The target is the DnaK suppressor protein of Neorickettsia. The site is a largely helical surface, where nonpolar side chains lie among charged and polar ones, with loops at its edges. A 63-residue minibinder lays two helices across it. All structures and effects on binding described here are computed rather than measured, so they may be mistaken.

Target sequence: MAFFFFYPMSSDDIKNAEYMGERMLAYFHEKLIGLRNAIVNQGKVVKDVLSKCANSYEADDIIMSAQKRNSLLSEIDEALERMEQGVYGYCEETGDEIGFGRLDLEPTARYCVDVQERLDKKNRFLRSPGSVNSEEG

Starting binder: NRIFDLLEAFEQIEIAAERILRRRSSSSSDSDSGDVEELESLIQKLREDHREFKRAVSSVSSQ

This is the structural model for those sequences.
Amino acid sequence: MAFFFFYPMSSDDIKNAEYMGERMLAYFHEKLIGLRNAIVNQGKVVKDVLSKCANSYEADDIIMSAQKRNSLLSEIDEALERMEQGVYGYCEETGDEIGFGRLDLEPTARYCVDVQERLDKKNRFLRSPGSVNSEEG
Amino acid sequence: NRIFDLLEAFEQIEIAAERILRRRSSSSSDSDSGDVEELESLIQKLREDHREFKRAVSSVSSQ
Repeated sequence: MAFFFFYPMSSDDIKNAEYMGERMLAYFHEKLIGLRNAIVNQGKVVKDVLSKCANSYEADDIIMSAQKRNSLLSEIDEALERMEQGVYGYCEETGDEIGFGRLDLEPTARYCVDVQERLDKKNRFLRSPGSVNSEEG
Repeated sequence: NRIFDLLEAFEQIEIAAERILRRRSSSSSDSDSGDVEELESLIQKLREDHREFKRAVSSVSSQ
């Protein structure tokens, strides 16, 4: 509409770009900003809805869901900060690439899948025995 | 998935707001007619925001 020189950046074009180069960072920055704007815009409408329904069970549901939104908003802001620091897209534990595919589905991710699985297992000191694909290293 | 969590939160807020609208529309109080119209407008804004969010989440920047 207002962007006549705007080149639509599909995920296929971006996944082959230099990892966390200018194009790939711009792609994820736009995605994060779009998500952030959606959360902020909804928050304004939610405040108006709550002003009309105080002290109802539905209002309690809205408040609880809005708290989940605020948690995700915080995670988005932290991901944008990692972009400013030049570390976005790299695992916070190992420094390895998180990967385009994982970030395209979860742009706030901080760890590679295998590291995240290891951290989840470490936090679960007791596991159900006999689970298929259970591999302890 | 964090994106699914956010989509779910948008949906849960819409559903709760629609239940409030349905309750007030069933009320026999005439003083609530202005509130019903305002709530209908807010729900339309919530639906528009949800639709905009789904568009923003798309992994393909088609067109």

Each candidate makes one swap in the running best, initially the starting binder, and is compared with it.

The first candidate, I20->Y, is predicted to bind better. In the binder's first helix, I20 rests against target C53 and E58. Tyrosine keeps both, extends to K52 and S56, and hydrogen-bonds to the K52 backbone. Binder R24 gives up its own bond to that backbone, while binder D35 gains a salt bridge with K52. A broad ring with a polar tip probably suits this partly polar patch. Y20 enters the running best.

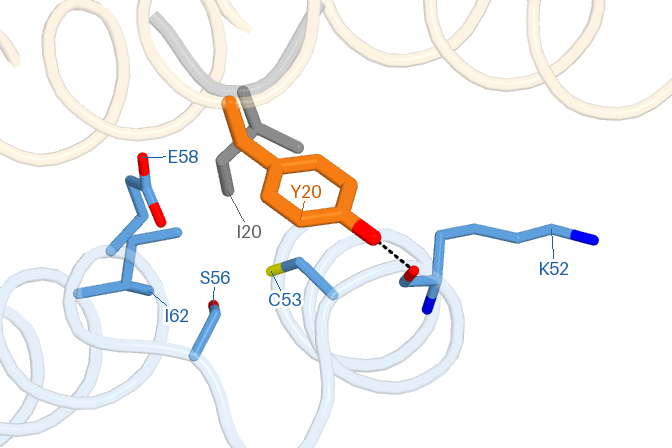
I20->Y beside target K52, C53, S56, E58 and I62, with the old side chain in gray, the new one in orange and target residues in blue. Each close-up shows one of several predicted models, with close polar atoms joined by dashes; the discussion ignores those that don't recur across predictions.

With A16->V, predicted affinity is essentially unchanged. The alanine, one turn back along the same helix, touches target I62, and valine adds E58 and D61. Those additions are acidic residues, which may offer little reward for extra nonpolar bulk. A16 stays.

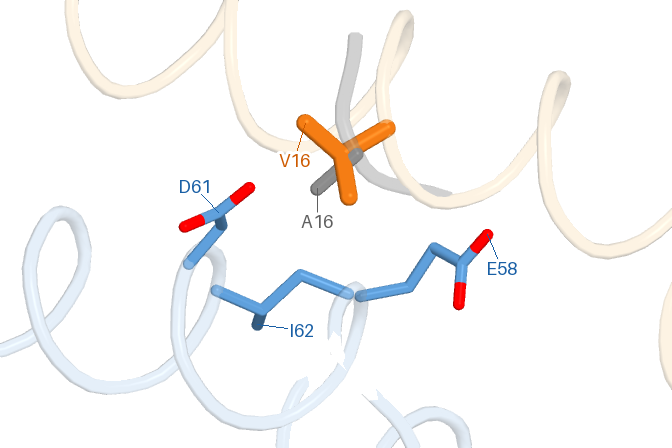
A16->V with target E58, D61 and I62.

L42->M ranks lower. From the second helix, L42 lies across target V45, D48 and V49. Methionine retains D48 and V49 but trades V45 for K52. The branched leucine plausibly fits the valine surface more snugly than a long, flexible chain, and it is kept.

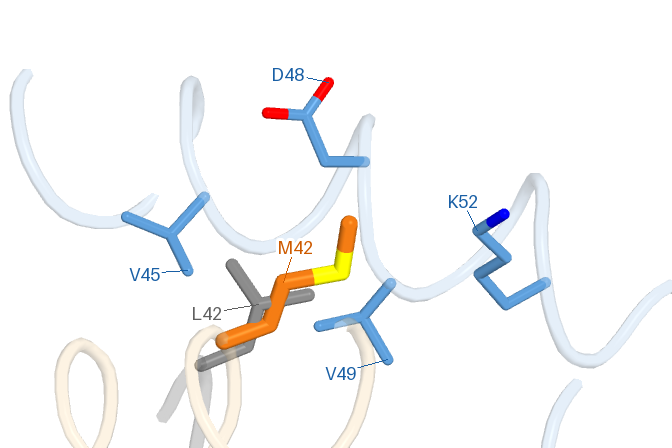
L42->M with target V45, D48, V49 and K52.

L46->I is a far poorer predicted binder. Both side chains, a turn further along the second helix, sit against target V45, so the contacts do not explain the drop. Isoleucine branches closer to the backbone, which could disturb the fit against the target or between the binder's own helices. The running best retains L46.

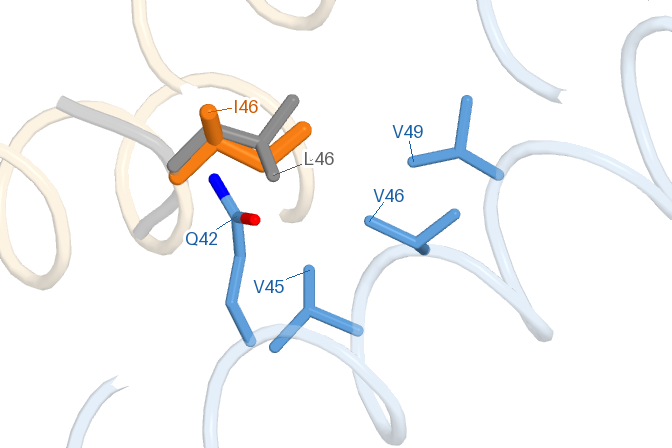
L46->I with target Q42, V45, V46 and V49.

For I13->L, predicted affinity decreases sharply. I13, in the middle of the first helix, nestles among target V46, I62, S65 and A66. Leucine loses A66, and binder R19 loses a salt bridge with target D61. Since the two isomers are about equally hydrophobic, shape is the likely cause. I13 stays.

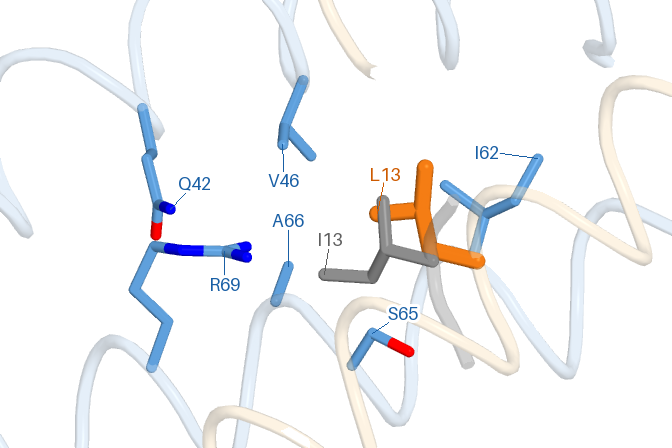
I13->L with target Q42, V46, I62, S65, A66 and R69.

A9->W ranks about level with the running best. The first-helix alanine only grazes target S65 and R69, whereas tryptophan spreads over K68, R69 and L72. Covering flexible, charged side chains may cost about as much as it returns, so a larger footprint need not be a better one. The swap is not adopted.

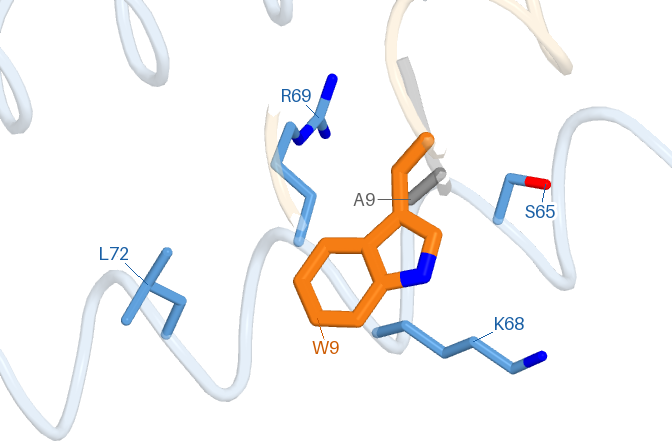
A9->W with target S65, K68, R69 and L72.

L42->E is predicted to bind worse. Glutamate still touches target D48 and V49, but it loses V45 and puts a negative charge close to D48. The salt bridge from binder D35 to target K52 also disappears. Repulsion may contribute, although the neutral methionine ranks lower too. Both replacements give up V45, which suggests that leucine's fit matters here, and L42 remains.

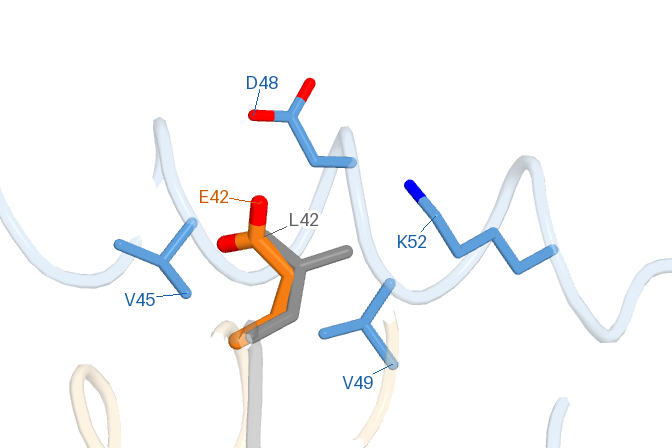
L42->E with target V45, D48, V49 and K52.

R19->K leaves predicted binding much as it is. Lysine at this first-helix position still leans on target E58 but lacks the arginine's salt bridge to D61. That bridge appears to be worth little, so its loss is unlikely to account for the large drop with I13->L. R19 is retained.

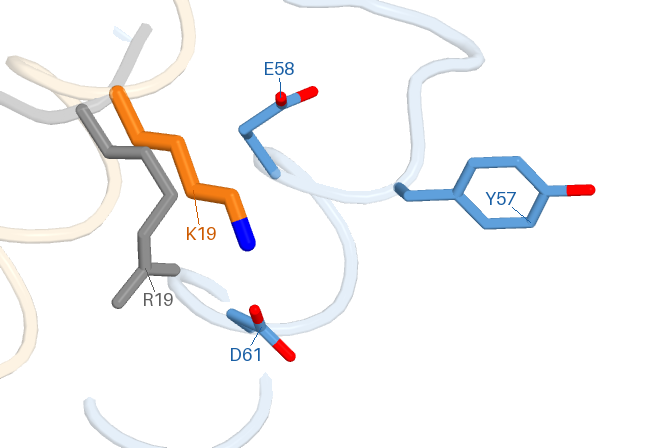
R19->K with target Y57, E58 and D61.

The candidate R2->K is predicted to bind about equally well. At the start of the first helix, R2 lies against target L72 and E75 and forms a salt bridge with the glutamate. K2 keeps both neighbors without the bridge, and its backbone hydrogen-bonds to target E106. Either long, basic side chain seems adequate, and the running best keeps arginine.

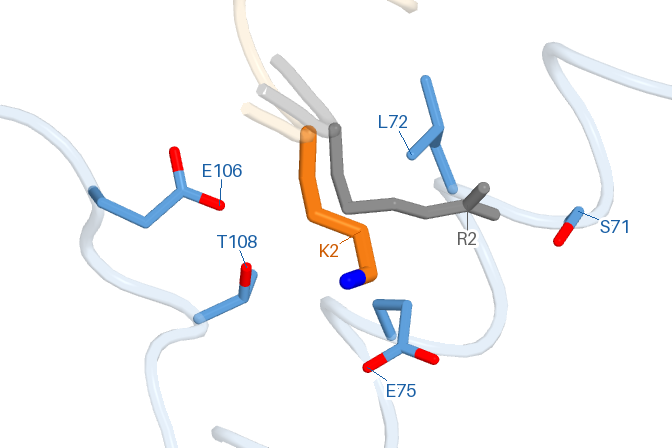
R2->K with target S71, L72, E75, E106 and T108.

With K45->V, the rank hardly moves. In the second helix, the binder's lysine touches target V45, and the incoming valine does the same. The lysine's hydrocarbon stem presumably supplies all the nonpolar contact this spot can use. K45 stays.

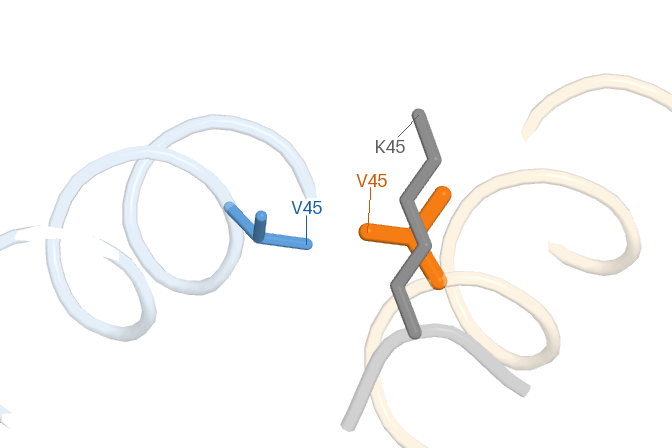
Binder K45->V with target V45.

L46->N ranks far lower. Leucine rests on target V45, but with asparagine the binder cannot be placed reliably on the target, so no new contacts can be described. A short polar amide is a poor substitute for leucine on a nonpolar surface. Together with the isoleucine result, this suggests that the position needs leucine's shape as well as its hydrophobicity. L46 is kept.

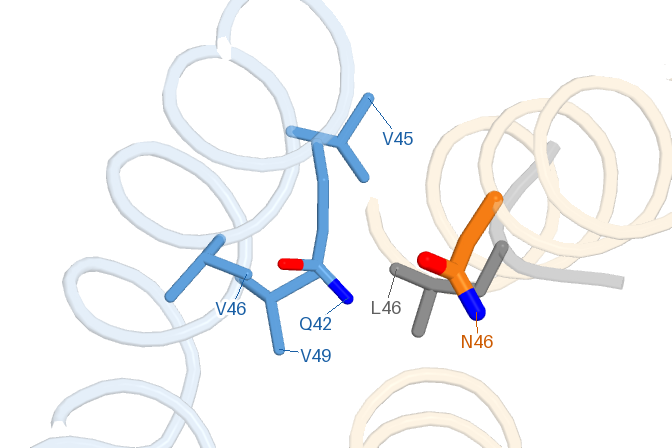
L46->N with target Q42, V45, V46 and V49.

R24->V brings no clear change in predicted affinity. With Y20 in place, R24 at the end of the first helix only brushes target K52, and valine makes no lasting contact at all. The position appears to lie outside the working interface, and it is left as arginine.

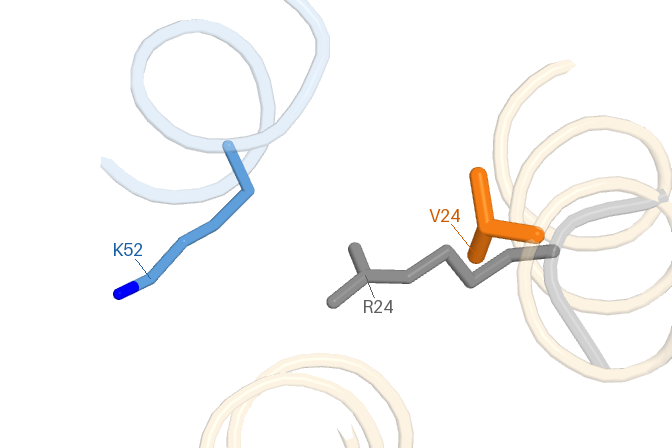
R24->V with target K52.

F10->L is a poorer predicted binder. The phenylalanine projects from the first helix onto target A38 and Q42. Leucine holds Q42 and picks up R69 but no longer reaches A38. The larger, flat ring probably fills this space more completely, and F10 remains.

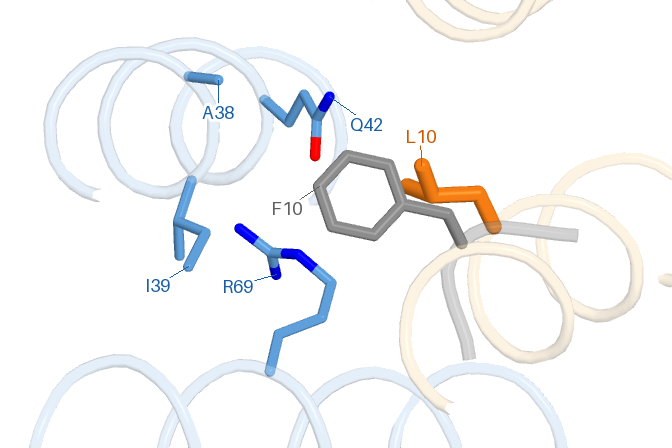
F10->L with target A38, I39, Q42 and R69.

For V57->A, predicted affinity increases. At the far end of the second helix, valine has only a glancing contact with target L35, and alanine is just as lightly engaged with K31 and L35. The clearer changes lie elsewhere: binder F53 gains target I39, and binder D49 hydrogen-bonds to the backbone of target Q42. A smaller residue that favors helix formation may let this helix settle better. A57 joins Y20 in the running best.

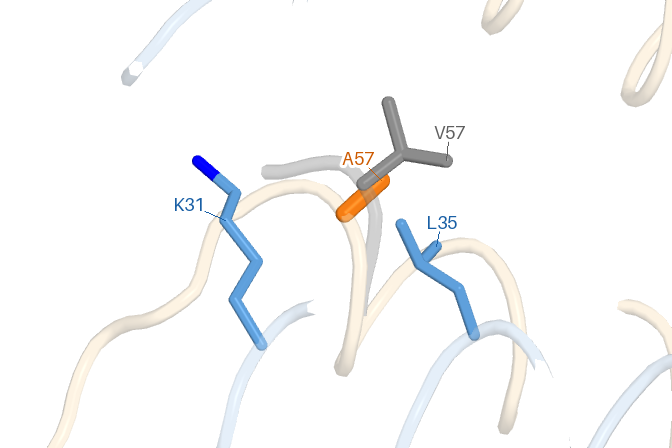
V57->A with target K31 and L35.

A9->D ranks about the same. Aspartate turns the alanine's faint contact with target S65 into a firmer one, but forms no salt bridge with nearby K68 or R69. With alanine, tryptophan and aspartate all comparable, this looks like a permissive edge position. A9 stays.

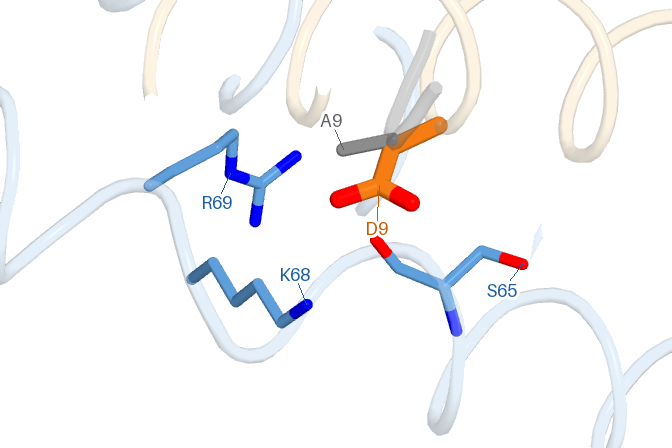
A9->D with target S65, K68 and R69.

D49->A is predicted to bind better. Midway along the second helix, the aspartate presses on target N41 and Q42 and hydrogen-bonds to the Q42 backbone. Alanine keeps only the packing against Q42. The first helix also changes its contacts: binder R2, I3 and L6 gain target S71, L72 and K68, respectively, while I3, F10 and I13 lose target L35, I39 and V46.

Partly burying a carboxylate with no positive partner on the target may cost more than its hydrogen bond repays, and alanine is also better suited to a helix. A49 is carried forward with Y20 and A57.

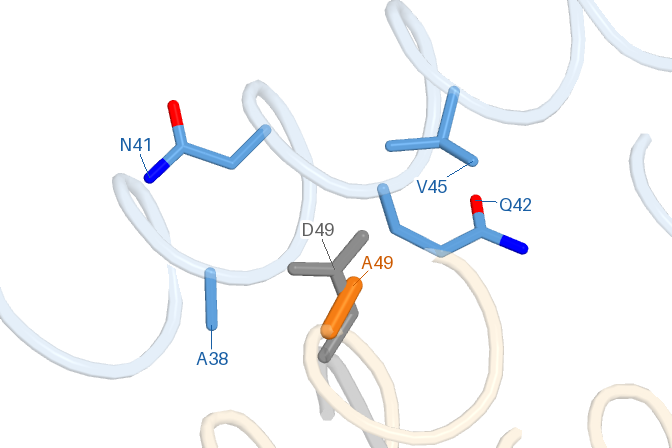
D49->A with target A38, N41, Q42 and V45.

K45->E neither raises nor lowers predicted affinity appreciably. Glutamate touches target V45 just as lysine does. Positive, neutral and negative side chains have each proved comparable here, suggesting that the charge points toward solvent. The running best keeps K45.

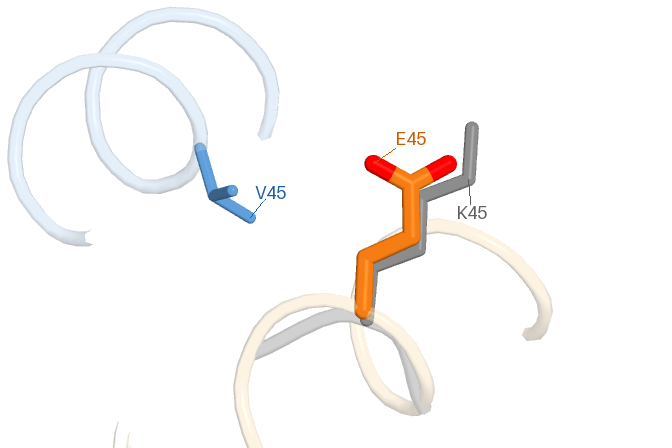
Binder K45->E with target V45.

D35->L is a comparable predicted binder. Near the start of the second helix, the aspartate forms a salt bridge with target K52, and leucine packs against that lysine instead. Binder L39 also gains contact with K52, while binder E38 loses its packing there. Nonpolar contact may compensate for an exposed ion pair of modest value. D35 is retained.

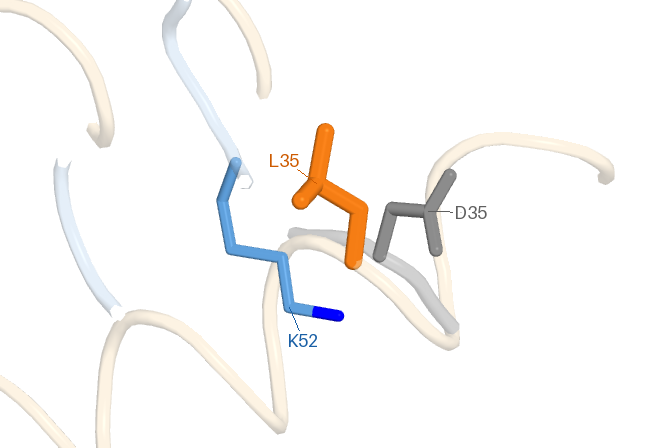
Binder D35->L with target K52.

A56->G ranks lower. Late in the second helix, the alanine sits against target G34 and L35, while glycine only skims K31 and L35. Several first-helix contacts rearrange as well. Removing the methyl group probably leaves a gap over the target's glycine and makes the binder's helix more flexible. A56 stays.

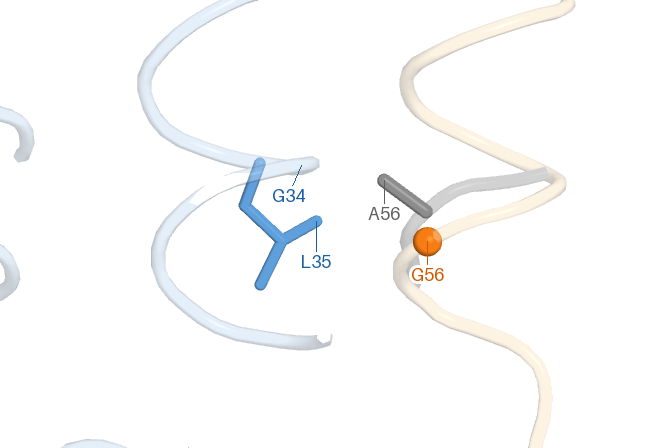
A56->G with target G34 and L35.

The best design overall is therefore I20->Y + D49->A + V57->A. It ranks far higher than the starting binder, and its interface is modelled with confidence.

Final binder: NRIFDLLEAFEQIEIAAERYLRRRSSSSSDSDSGDVEELESLIQKLREAHREFKRAASSVSSQ

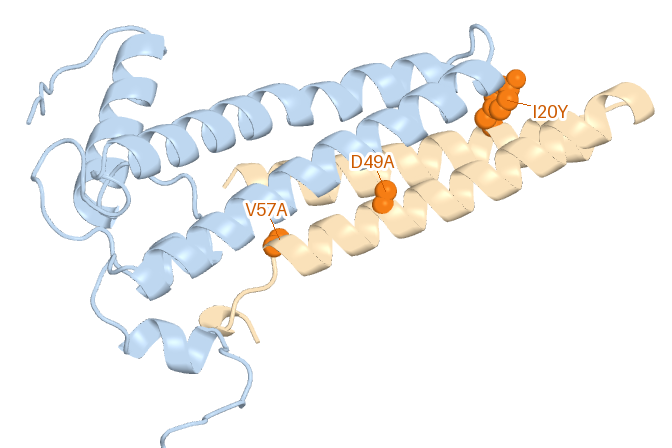
The final complex, with the target in pale blue, the binder in pale orange and the side chains that differ from the start as orange spheres.

On this target, the predictions favor a closely fitted nonpolar face spread over both binder helices. On the first helix, they favor an aromatic ring at position 10 against target Q42, isoleucine at 13 against I62, S65 and A66, and tyrosine at 20, which covers C53, S56 and E58 and bonds to the K52 backbone. On the second, they favor leucine at 42 over target D48 and V49, and leucine at 46 over V45. Binder L6 and F53 also pack broadly, both reaching target I39 and L72, and binder H50 hydrogen-bonds to Q42, but no swap tests these residues.

Further along the second helix, the predictions favor small side chains: alanine at 49 beside target Q42, at 56 against G34 and L35, and at 57. Binder positions 2, 9, 16, 19, 24, 35 and 45 tolerate the replacements tried, and neither extra bulk nor a particular salt bridge gives a clear predicted advantage there. The predictions argue against exchanging leucine and isoleucine at 13 or 46, shrinking the ring at 10, placing methionine or glutamate at 42, asparagine at 46 or aspartate at 49, and trimming position 56 to glycine.